# Nanobody substitutions at the surface of the protease Prp

The target is the ribosomal processing cysteine protease Prp from the Terrabacteria group.

Target sequence: MTKAVFRKKEGLYINFEVNGHASYADSGNDIVCAGISTAVIMSINLLDKLIPDLFEVIQDDAVGYICLKNIEYSKMSTYDISIVTKIIDNLIETLESIQANYQNHLKVKIEN

Starting nanobody, numbered sequentially along the chain: QVQLQESGGGLVQPGGSLRLSCAASGSISSFVRLGWYRQDPGKGRELVALILGDDFIYYAGSVKGRFTISRDNAKNTVYLEMSSLKPEDTAVYYCNAARLVGRRPLQEFWGQGTQVTVSS

Folding the sequences together gives this model.
Amino acid sequence: MTKAVFRKKEGLYINFEVNGHASYADSGNDIVCAGISTAVIMSINLLDKLIPDLFEVIQDDAVGYICLKNIEYSKMSTYDISIVTKIIDNLIETLESIQANYQNHLKVKIEN
Amino acid sequence: QVQLQESGGGLVQPGGSLRLSCAASGSISSFVRLGWYRQDPGKGRELVALILGDDFIYYAGSVKGRFTISRDNAKNTVYLEMSSLKPEDTAVYYCNAARLVGRRPLQEFWGQGTQVTVSS
């Protein structure tokens, strides 16, 4: 079971955390884990292109853990903030689509 | 620069308990990865337990339910509480701590290790 938790305060994403994606066994479960990992990594890579060095990533592939935190909103324009929001919204929507088809493999939660 | 010093190792009988401590020479509150590894002679280091970010804790399957990792930021110390020790837990135990800046490579620190021997 992979868990993805997104934390939001006053319309801004504070952090998100994805864990448990390295615990899958063989068979079709590898495809779901790969899809989750790809969506998360692509979103982080896009954030790195747009706001390099304005957030932190904690990643340990051996334990199936990735966390993005400490987004430096005070150093960003309103335009940059809107793009960051869209990137994270798109990640959430992608993961929710995976969850809808694989409810035993992924849970997505948004906390305020 | 931060230095890590382990203590609390020693000789213990099977089924016994030990508490390892890892004292840091500076603040550990900024570290995003705190952990314990162990190593037999001639082998690579094996992950035992990790604290990642604020609250995510991972245990290797071989120690889950028997070991507990924790930290005390006020004392700049990481702990490993070991119970129900087995001969296969015999190893040198190393403390590890790491920082991140953005997505850049970690500043990573290792202790010198402390020997744990489980033998009757």
């Amino acid at each position: 079971m992979t868990k993805a938790v997104f934390r939001k305060k006053e319309g801004l994403y504070i952090n998100f955390e994805v864990n448990g994606h390295a615990s899958y066994a063989d068979s079709g479960n590898d495809i779901v884990c790969a899809g989750i990992s790809t969506a998360v990594i692509m979103s982080i890579n896009l954030l790195d292109k747009l706001i390099p060095d304005l957030f932190e990533v904690i990643q340990d592939d051996a334990v199936g853990y990735i966390c993005l935190k400490n987004i430096e909103y005070s150093k960003m324009s309103t335009y940059d903030i809107s793009i960051v929001t869209k990137i994270i919204d798109n990640l959430i929507e992608t993961l929710e689509s995976i969850q809808a088809n694989y409810q035993n493999h992924l849970k997505v939660k948004i906390e305020n | 620069q931060v230095q890590l010093q382990e203590s609390g190792g020693g000789l213990v009988q099977p089924g016994g308990s030990l508490r390892l401590s890892c004292a840091a020479s500076g603040s550990i509150s900024s570290f995003v990865r705190l952990g314990w590894y162990r190593q037999d002679p001639g082998k690579g280091r094996e992950l035992v337990a990790l604290i990642l970010g604020d609250d995510f804790i991972y245990y290797a399957g071989s120690v889950k339910g028997r070991f507990t990792i924790s930290r005390d930021n006020a004392k700049n110390t990481v702990y490993l509480e070991m119970s129900s020790l087995k001969p296969e837990d015999t190893a040198v135990y190393y403390c590890n701590a790491a920082r991140l800046v953005g997505r850049r490579p970690l500043q990573e620190f290792w202790g010198q290790g402390t020997q744990v021997t489980v033998s009757s």

All structures and effects on binding described here are computed predictions, not measurements.

## Trial 1: Arg33His/Leu50Phe/Leu52Phe/Phe56Leu

In the starting nanobody, Arg33 of CDR1 forms a salt bridge with target Asp60. In CDR2, Leu50 rests on target Val63, Leu52 on Asp60 and Tyr65, and Phe56 on Asn19 and Tyr65. Replacing all four is predicted to destabilize the complex. No reliable binding pose emerges, so the lost charge cannot be separated from the reshaped hydrophobic surface. The starting design is kept.

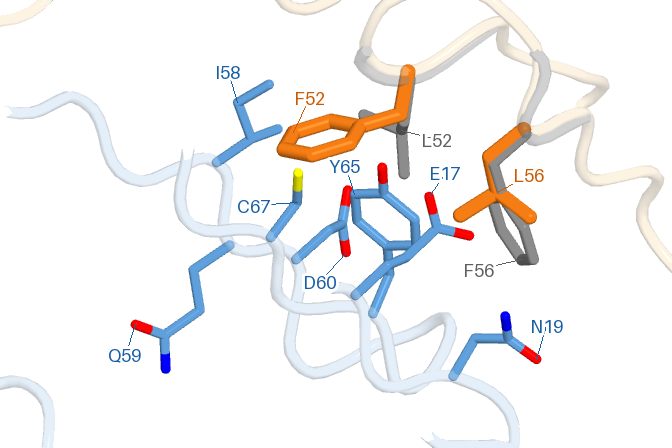
Leu52Phe/Phe56Leu laid onto the earlier pose near target Asn19, Asp60 and Tyr65, with old side chains gray, new ones orange and target residues blue. Only one of the repeated predictions is pictured each time, with dashes for its possible hydrogen bonds; the description keeps to bonds found in a majority of the models.

## Trial 2: Leu50Val

Binder Leu50, lying against target Val63, is shortened by one carbon. The substitution is predicted to stabilize the complex, and the variant becomes the best design so far.

Val50 only grazes target Val63, but binder Leu52 and Phe56 now reach that residue, suggesting that the smaller side chain lets its neighbors settle closer. CDR3 also shifts: Leu100 leaves target Val57, and Arg103 trades contacts with target Ile44 and Asn45 for a salt bridge to Asp53.

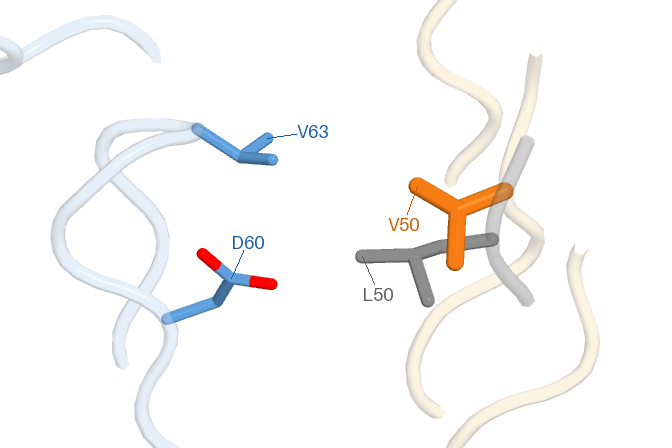
Leu50Val beside target Asp60 and Val63.

## Trial 3: Val32Phe/Arg103Trp

Aromatic rings replace CDR1 Val32, which contacts target Ile58, and CDR3 Arg103, which pairs with target Asp48 and Asp53 and leans on Phe55. Strong destabilization is predicted, and the nanobody cannot be placed with confidence. Added bulk at either site, or the loss of the salt bridges, could be responsible.

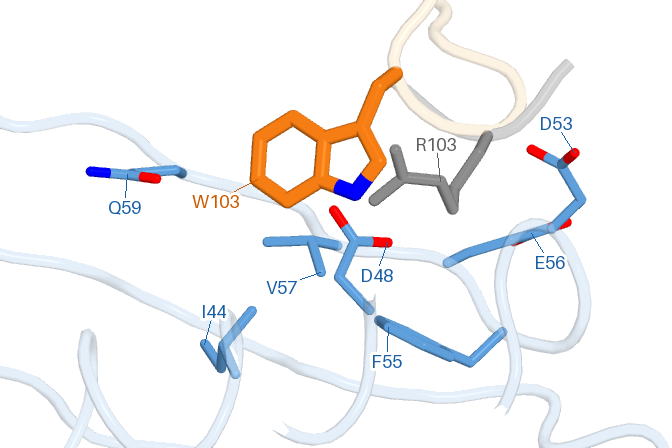
Arg103Trp laid onto the earlier pose near target Asp48, Asp53 and Phe55.

## Trial 4: Arg103Leu/Arg104Phe

Both CDR3 arginines become hydrophobic. Arg103 bridges to target Asp48 and Asp53, while Arg104 just brushes target Asp48 and Val57. The pair is predicted to destabilize the complex greatly, leaving no dependable pose. Removing two positive charges beside an acidic patch is a plausible cause, although their separate roles are unresolved.

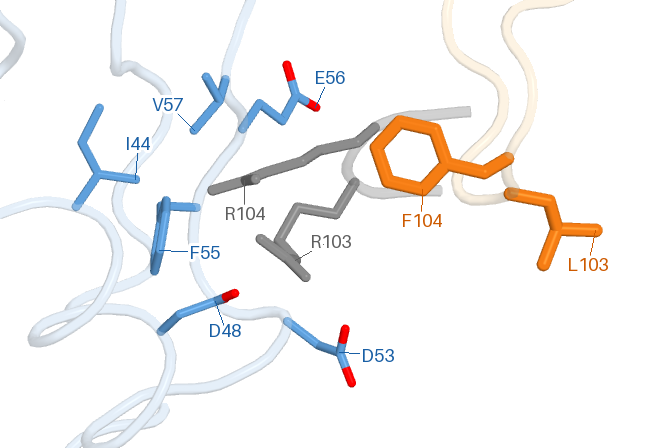
Arg103Leu/Arg104Phe laid onto the earlier pose near target Asp48, Asp53 and Val57.

## Trial 5: Arg103Gly/Leu106Met

Binder Arg103 gives up the side chain that engages target Asp48, Asp53 and Phe55, and Leu106, which has no lasting target contact, becomes methionine. Together the substitutions are predicted to stabilize the complex, and both are carried forward.

Gly103 makes a backbone-to-backbone hydrogen bond with Val57 in a target strand, and Met106 reaches the adjacent target Ile58. Glycine's flexibility may let the loop approach the strand closely enough to offset the lost salt bridges, but either substitution could supply the gain.

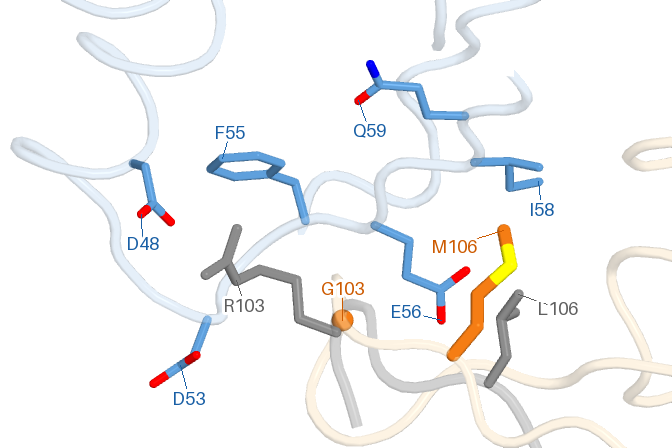
Arg103Gly/Leu106Met with target Asp48, Asp53, Phe55 and Ile58.

## Trial 6: Leu52Ile/Arg104Met

In the best design so far, Leu52 sits among target Asp60, Val63 and Tyr65, and Arg104 lies against target Val57. Changing both is predicted to destabilize the complex severely, and no trustworthy pose results. Isoleucine branches nearer the backbone than leucine and may fit poorly, while methionine removes the remaining charge of the former arginine pair.

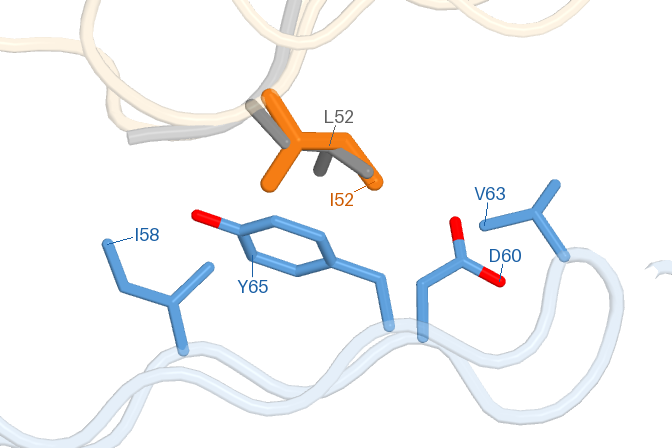
Leu52Ile among target Ile58, Asp60, Val63 and Tyr65.

## Trial 7: Gly53Ile

Gly53 of CDR2 makes only glancing contact with target Ile58 and Tyr65. Isoleucine here is by itself predicted to destabilize the complex strongly. The pose is uncertain, but a bulky, nonpolar, β-branched side chain may crowd the site or distort the loop, even with hydrophobic partners nearby.

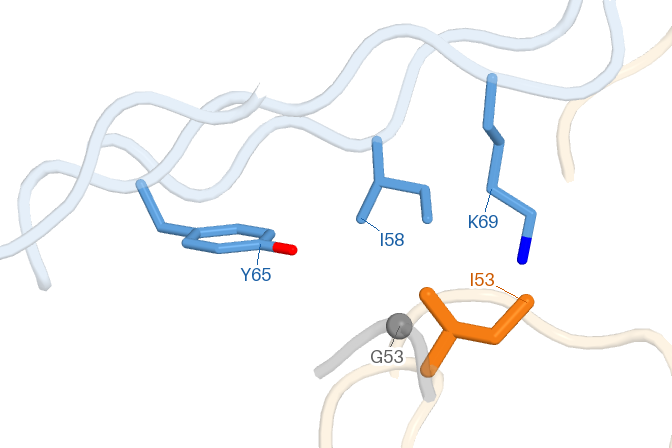
Gly53Ile near target Ile58, Tyr65 and Lys69.

## Trial 8: Tyr58Leu/Met106Leu

Leucine replaces both binder Tyr58, which covers target Val63, and binder Met106, which contacts target Ile58. The prediction is a much less stable complex with no well-defined pose. Earlier designs adopt a clear pose with Leu106, so suspicion falls on the lost tyrosine ring, although the trial does not isolate it.

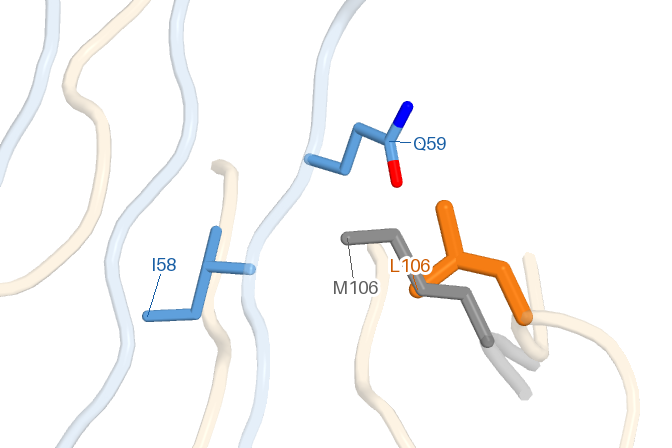
Met106Leu laid onto the earlier pose beside target Ile58 and Gln59.

## Trial 9: Gly53Asn/Asp54Glu/Phe56Tyr/Gly102Asn

In CDR2, Gly53 skims target Ile58 and Tyr65, Asp54 pairs with target Lys69, and Phe56 contacts target Asn19, Val63 and Tyr65. Gly102 of CDR3 has no persistent partner. The four substitutions are predicted to stabilize the complex, and all are retained.

Asn53 nestles against target Ile58 and Tyr65 and hydrogen-bonds to Tyr65 and Lys69, while Tyr56 keeps the contacts with target Asn19 and Tyr65. Glu54 loses the salt bridge, Asn102 scarcely reaches target Asp53, and binder Met106 leaves Ile58. The compact amide of Asn53, offering hydrogen bonds that an isoleucine side chain cannot, is the likeliest contributor, but it is not tested alone.

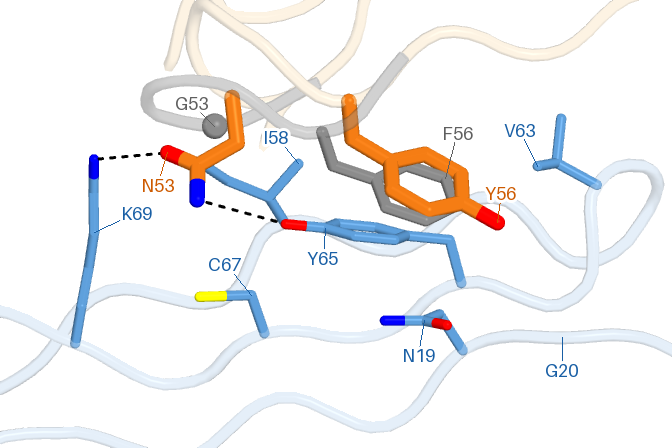
Phe56Tyr/Gly53Asn with target Asn19, Ile58, Tyr65 and Lys69.

## Trial 10: Tyr56Arg/Gly103Phe

Binder Tyr56 rests on target Asn19 and Tyr65, and Gly103 bonds to the backbone of target Val57. Their replacement is predicted to destabilize the complex.

Phe103 preserves the backbone bond and adds contacts with target Asp53, Phe55 and Glu56. Arg56 stays on target Tyr65 and forms a salt bridge with Glu17, but approaches the target's positive Arg7. Binder Asn53 and Tyr58 gain hydrogen bonds, while Leu52 loses target Val63. Charge repulsion and looser packing around Val63 may outweigh the additions.

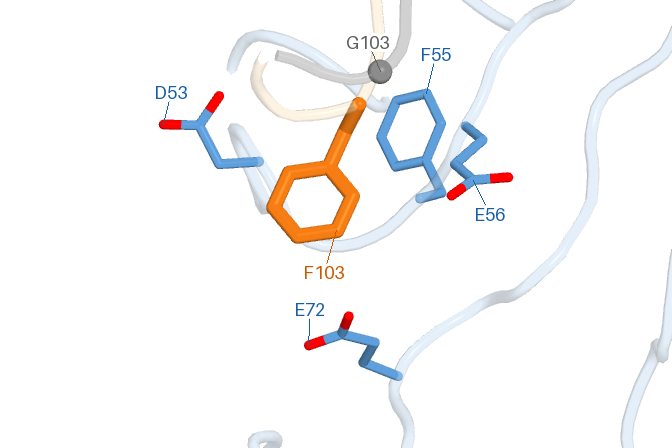
Gly103Phe near target Asp53, Phe55 and Glu56.

## Trial 11: Leu100Ser

Leu100 of CDR3, lying against target Glu56, becomes small and polar. This single substitution is predicted to destabilize the complex. Ser100 still contacts Glu56, but the backbone bond between binder Gly103 and target Val57 disappears. Leucine's bulk therefore seems to help position the loop along the strand.

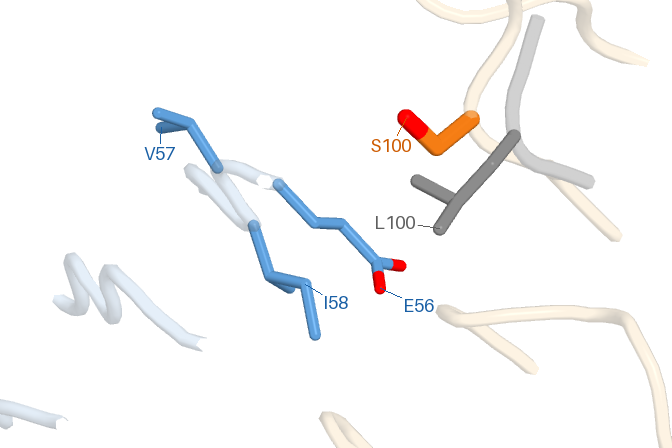
Leu100Ser beside target Glu56, Val57 and Ile58.

## Trial 12: Val50Phe/Tyr58His

Both binder residues face target Val63, Val50 at the edge of contact and Tyr58 more closely. A large destabilization is predicted, with no convincing pose. Phenylalanine may overfill the space that suits valine, and histidine offers a smaller, more polar ring to a nonpolar partner.

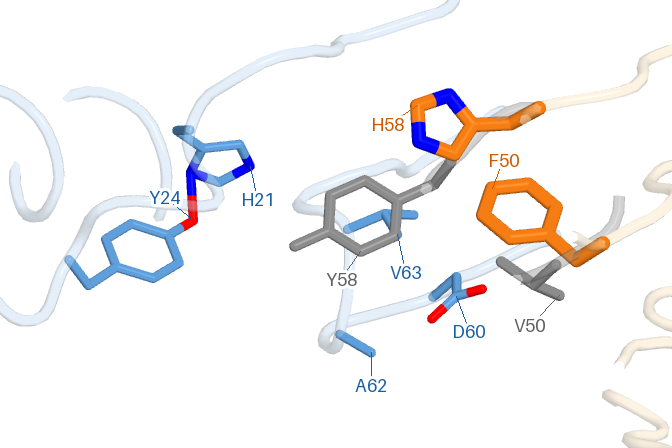
Tyr58His/Val50Phe around target Asp60, Ala62 and Val63.

## Trial 13: Tyr56His/Asn102Tyr

Binder Tyr56 covers target Asn19 and Tyr65, whereas Asn102 lightly touches target Asp53. The two substitutions are predicted to destabilize the complex sharply.

His56 keeps target Tyr65 and hydrogen-bonds to Glu17, Tyr102 settles on target Asp53, and binder Tyr58 picks up target Asn19. However, binder Leu52 parts from Val63 and Gly103 loses its bond to Val57. The new contacts apparently do not replace those anchors.

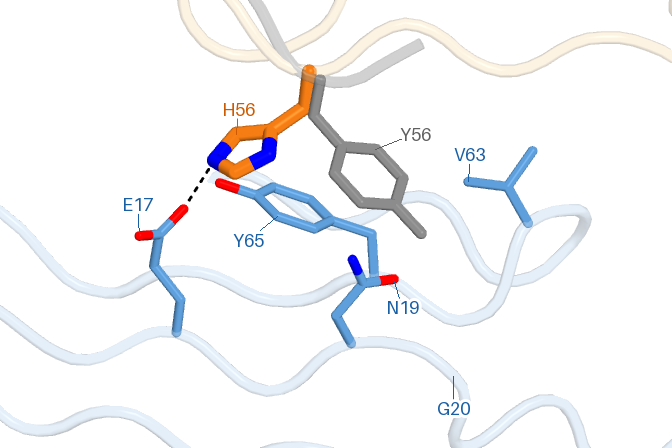
Tyr56His with target Glu17, Asn19, Val63 and Tyr65.

## Trial 14: Leu52His/Arg104Leu

Binder Leu52 contacts target Asp60, Val63 and Tyr65, and Arg104 now pairs with target Asp48 as well as resting on Val57. Substituting both is predicted to destabilize the complex heavily, and the binding geometry is unresolved. A polar ring in the leucine's place and the loss of the salt bridge are both plausible costs.

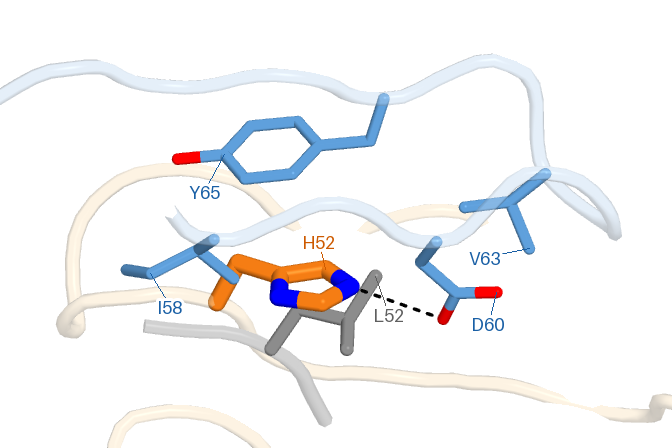
Leu52His among target Ile58, Asp60, Val63 and Tyr65.

## Trial 15: Arg33Lys/Asn53Asp/Tyr58Gln/Arg104Thr

In the best design so far, Arg33 only grazes target Asp60, Asn53 hydrogen-bonds to target Tyr65 and Lys69, Tyr58 covers target Val63, and Arg104 engages target Asp48 and Val57. The combined change is predicted to be strongly destabilizing.

Binder Lys33 and Asp53 form salt bridges with target Asp60 and Lys69 respectively, and Gln58 contacts target Val63 and bonds to its backbone. Yet the new aspartate lies near the like charge of target Glu17, and Thr104 finds no regular partner. Binder Leu52 also loses Asp60, and Gly103 its bond to Val57. Repulsion and a loosened CDR3 may override the new ion pairs.

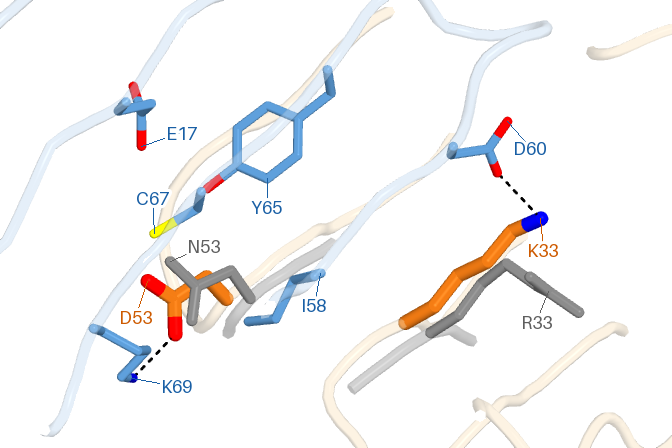
Asn53Asp/Arg33Lys with target Glu17, Asp60, Tyr65 and Lys69.

## Trial 16: Val50Pro/Asn53Glu

Binder Val50 borders target Val63, and Asn53 fits against target Ile58, Tyr65 and Lys69. Proline and glutamate here are predicted to destabilize the complex greatly, and no reliable pose is found. Proline may disturb the nanobody's backbone, while glutamate could again bring negative charge toward target Glu17.

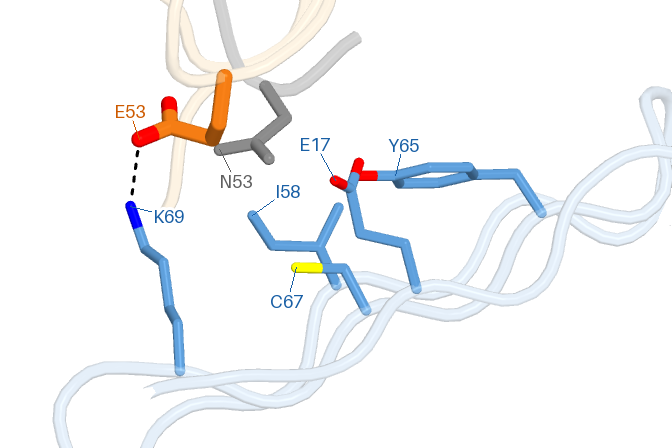
Asn53Glu near target Glu17, Ile58, Tyr65 and Lys69.

## Trial 17: Pro105Glu/Glu108Asp

In CDR3, Pro105 makes marginal contact with target Val57 and Gln59, and Glu108 has no sustained contact. The substitutions are predicted to stabilize the complex and are kept. Neither Glu105 nor Asp108 consistently touches the target, so the contacts do not explain the gain.

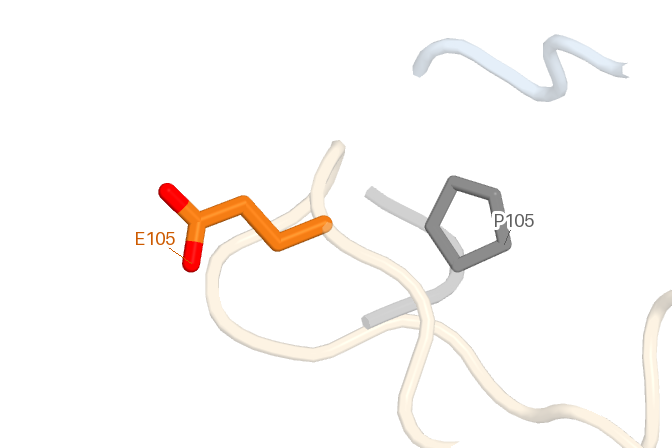
Pro105Glu, with the old binder laid onto the new pose and no target residue close enough to be drawn.

## The final design and what Prp asks of a binder

The best design overall comes from trial 17 and carries Leu50Val/Gly53Asn/Asp54Glu/Phe56Tyr/Gly102Asn/Arg103Gly/Pro105Glu/Leu106Met/Glu108Asp. Its interface is modelled with confidence, and its complex is predicted to be far more stable than the starting one.

Final sequence: QVQLQESGGGLVQPGGSLRLSCAASGSISSFVRLGWYRQDPGKGRELVAVILNEDYIYYAGSVKGRFTISRDNAKNTVYLEMSSLKPEDTAVYYCNAARLVNGREMQDFWGQGTQVTVSS

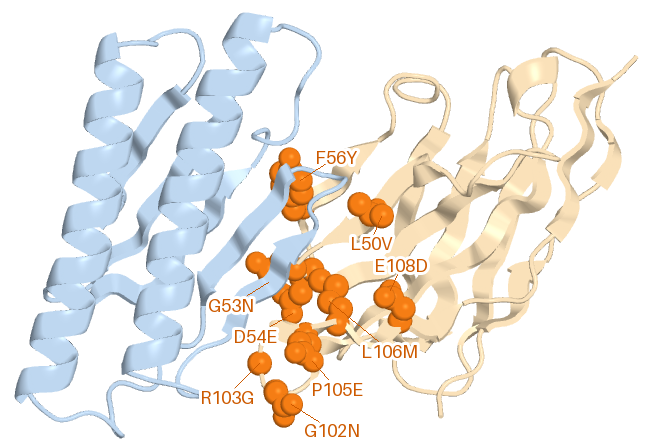
The whole final complex, with the target pale blue, the binder pale orange and side chains that differ from the start as orange spheres.

The predictions favor closely fitted packing around target Ile58, Val63 and Tyr65. The binder supplies it with aliphatic Val32 and Leu52, tyrosine rings at 56 and 58, and a small valine at 50. A neutral asparagine at binder position 53 adds hydrogen bonds to target Tyr65 and Lys69, and Arg33 pairs with target Asp60.

In CDR3 they favor a backbone hydrogen bond from Gly103 to target Val57, apparently supported by hydrophobic Leu100. Arg104 finishes against target Val57, hydrogen-bonded to Asn45 in a target helix, and every variant lacking it fares much worse, though each also carries other substitutions.

The predictions disfavor isoleucine at binder position 53 and serine at 100, each tested alone. Less directly, combined substitutions argue against acidic residues at 53, phenylalanine or proline at 50, and replacing Leu52 or either tyrosine. Extra salt bridges bring no predicted net benefit in the variants where Leu52 loses packing or the backbone bond to Val57 gives way.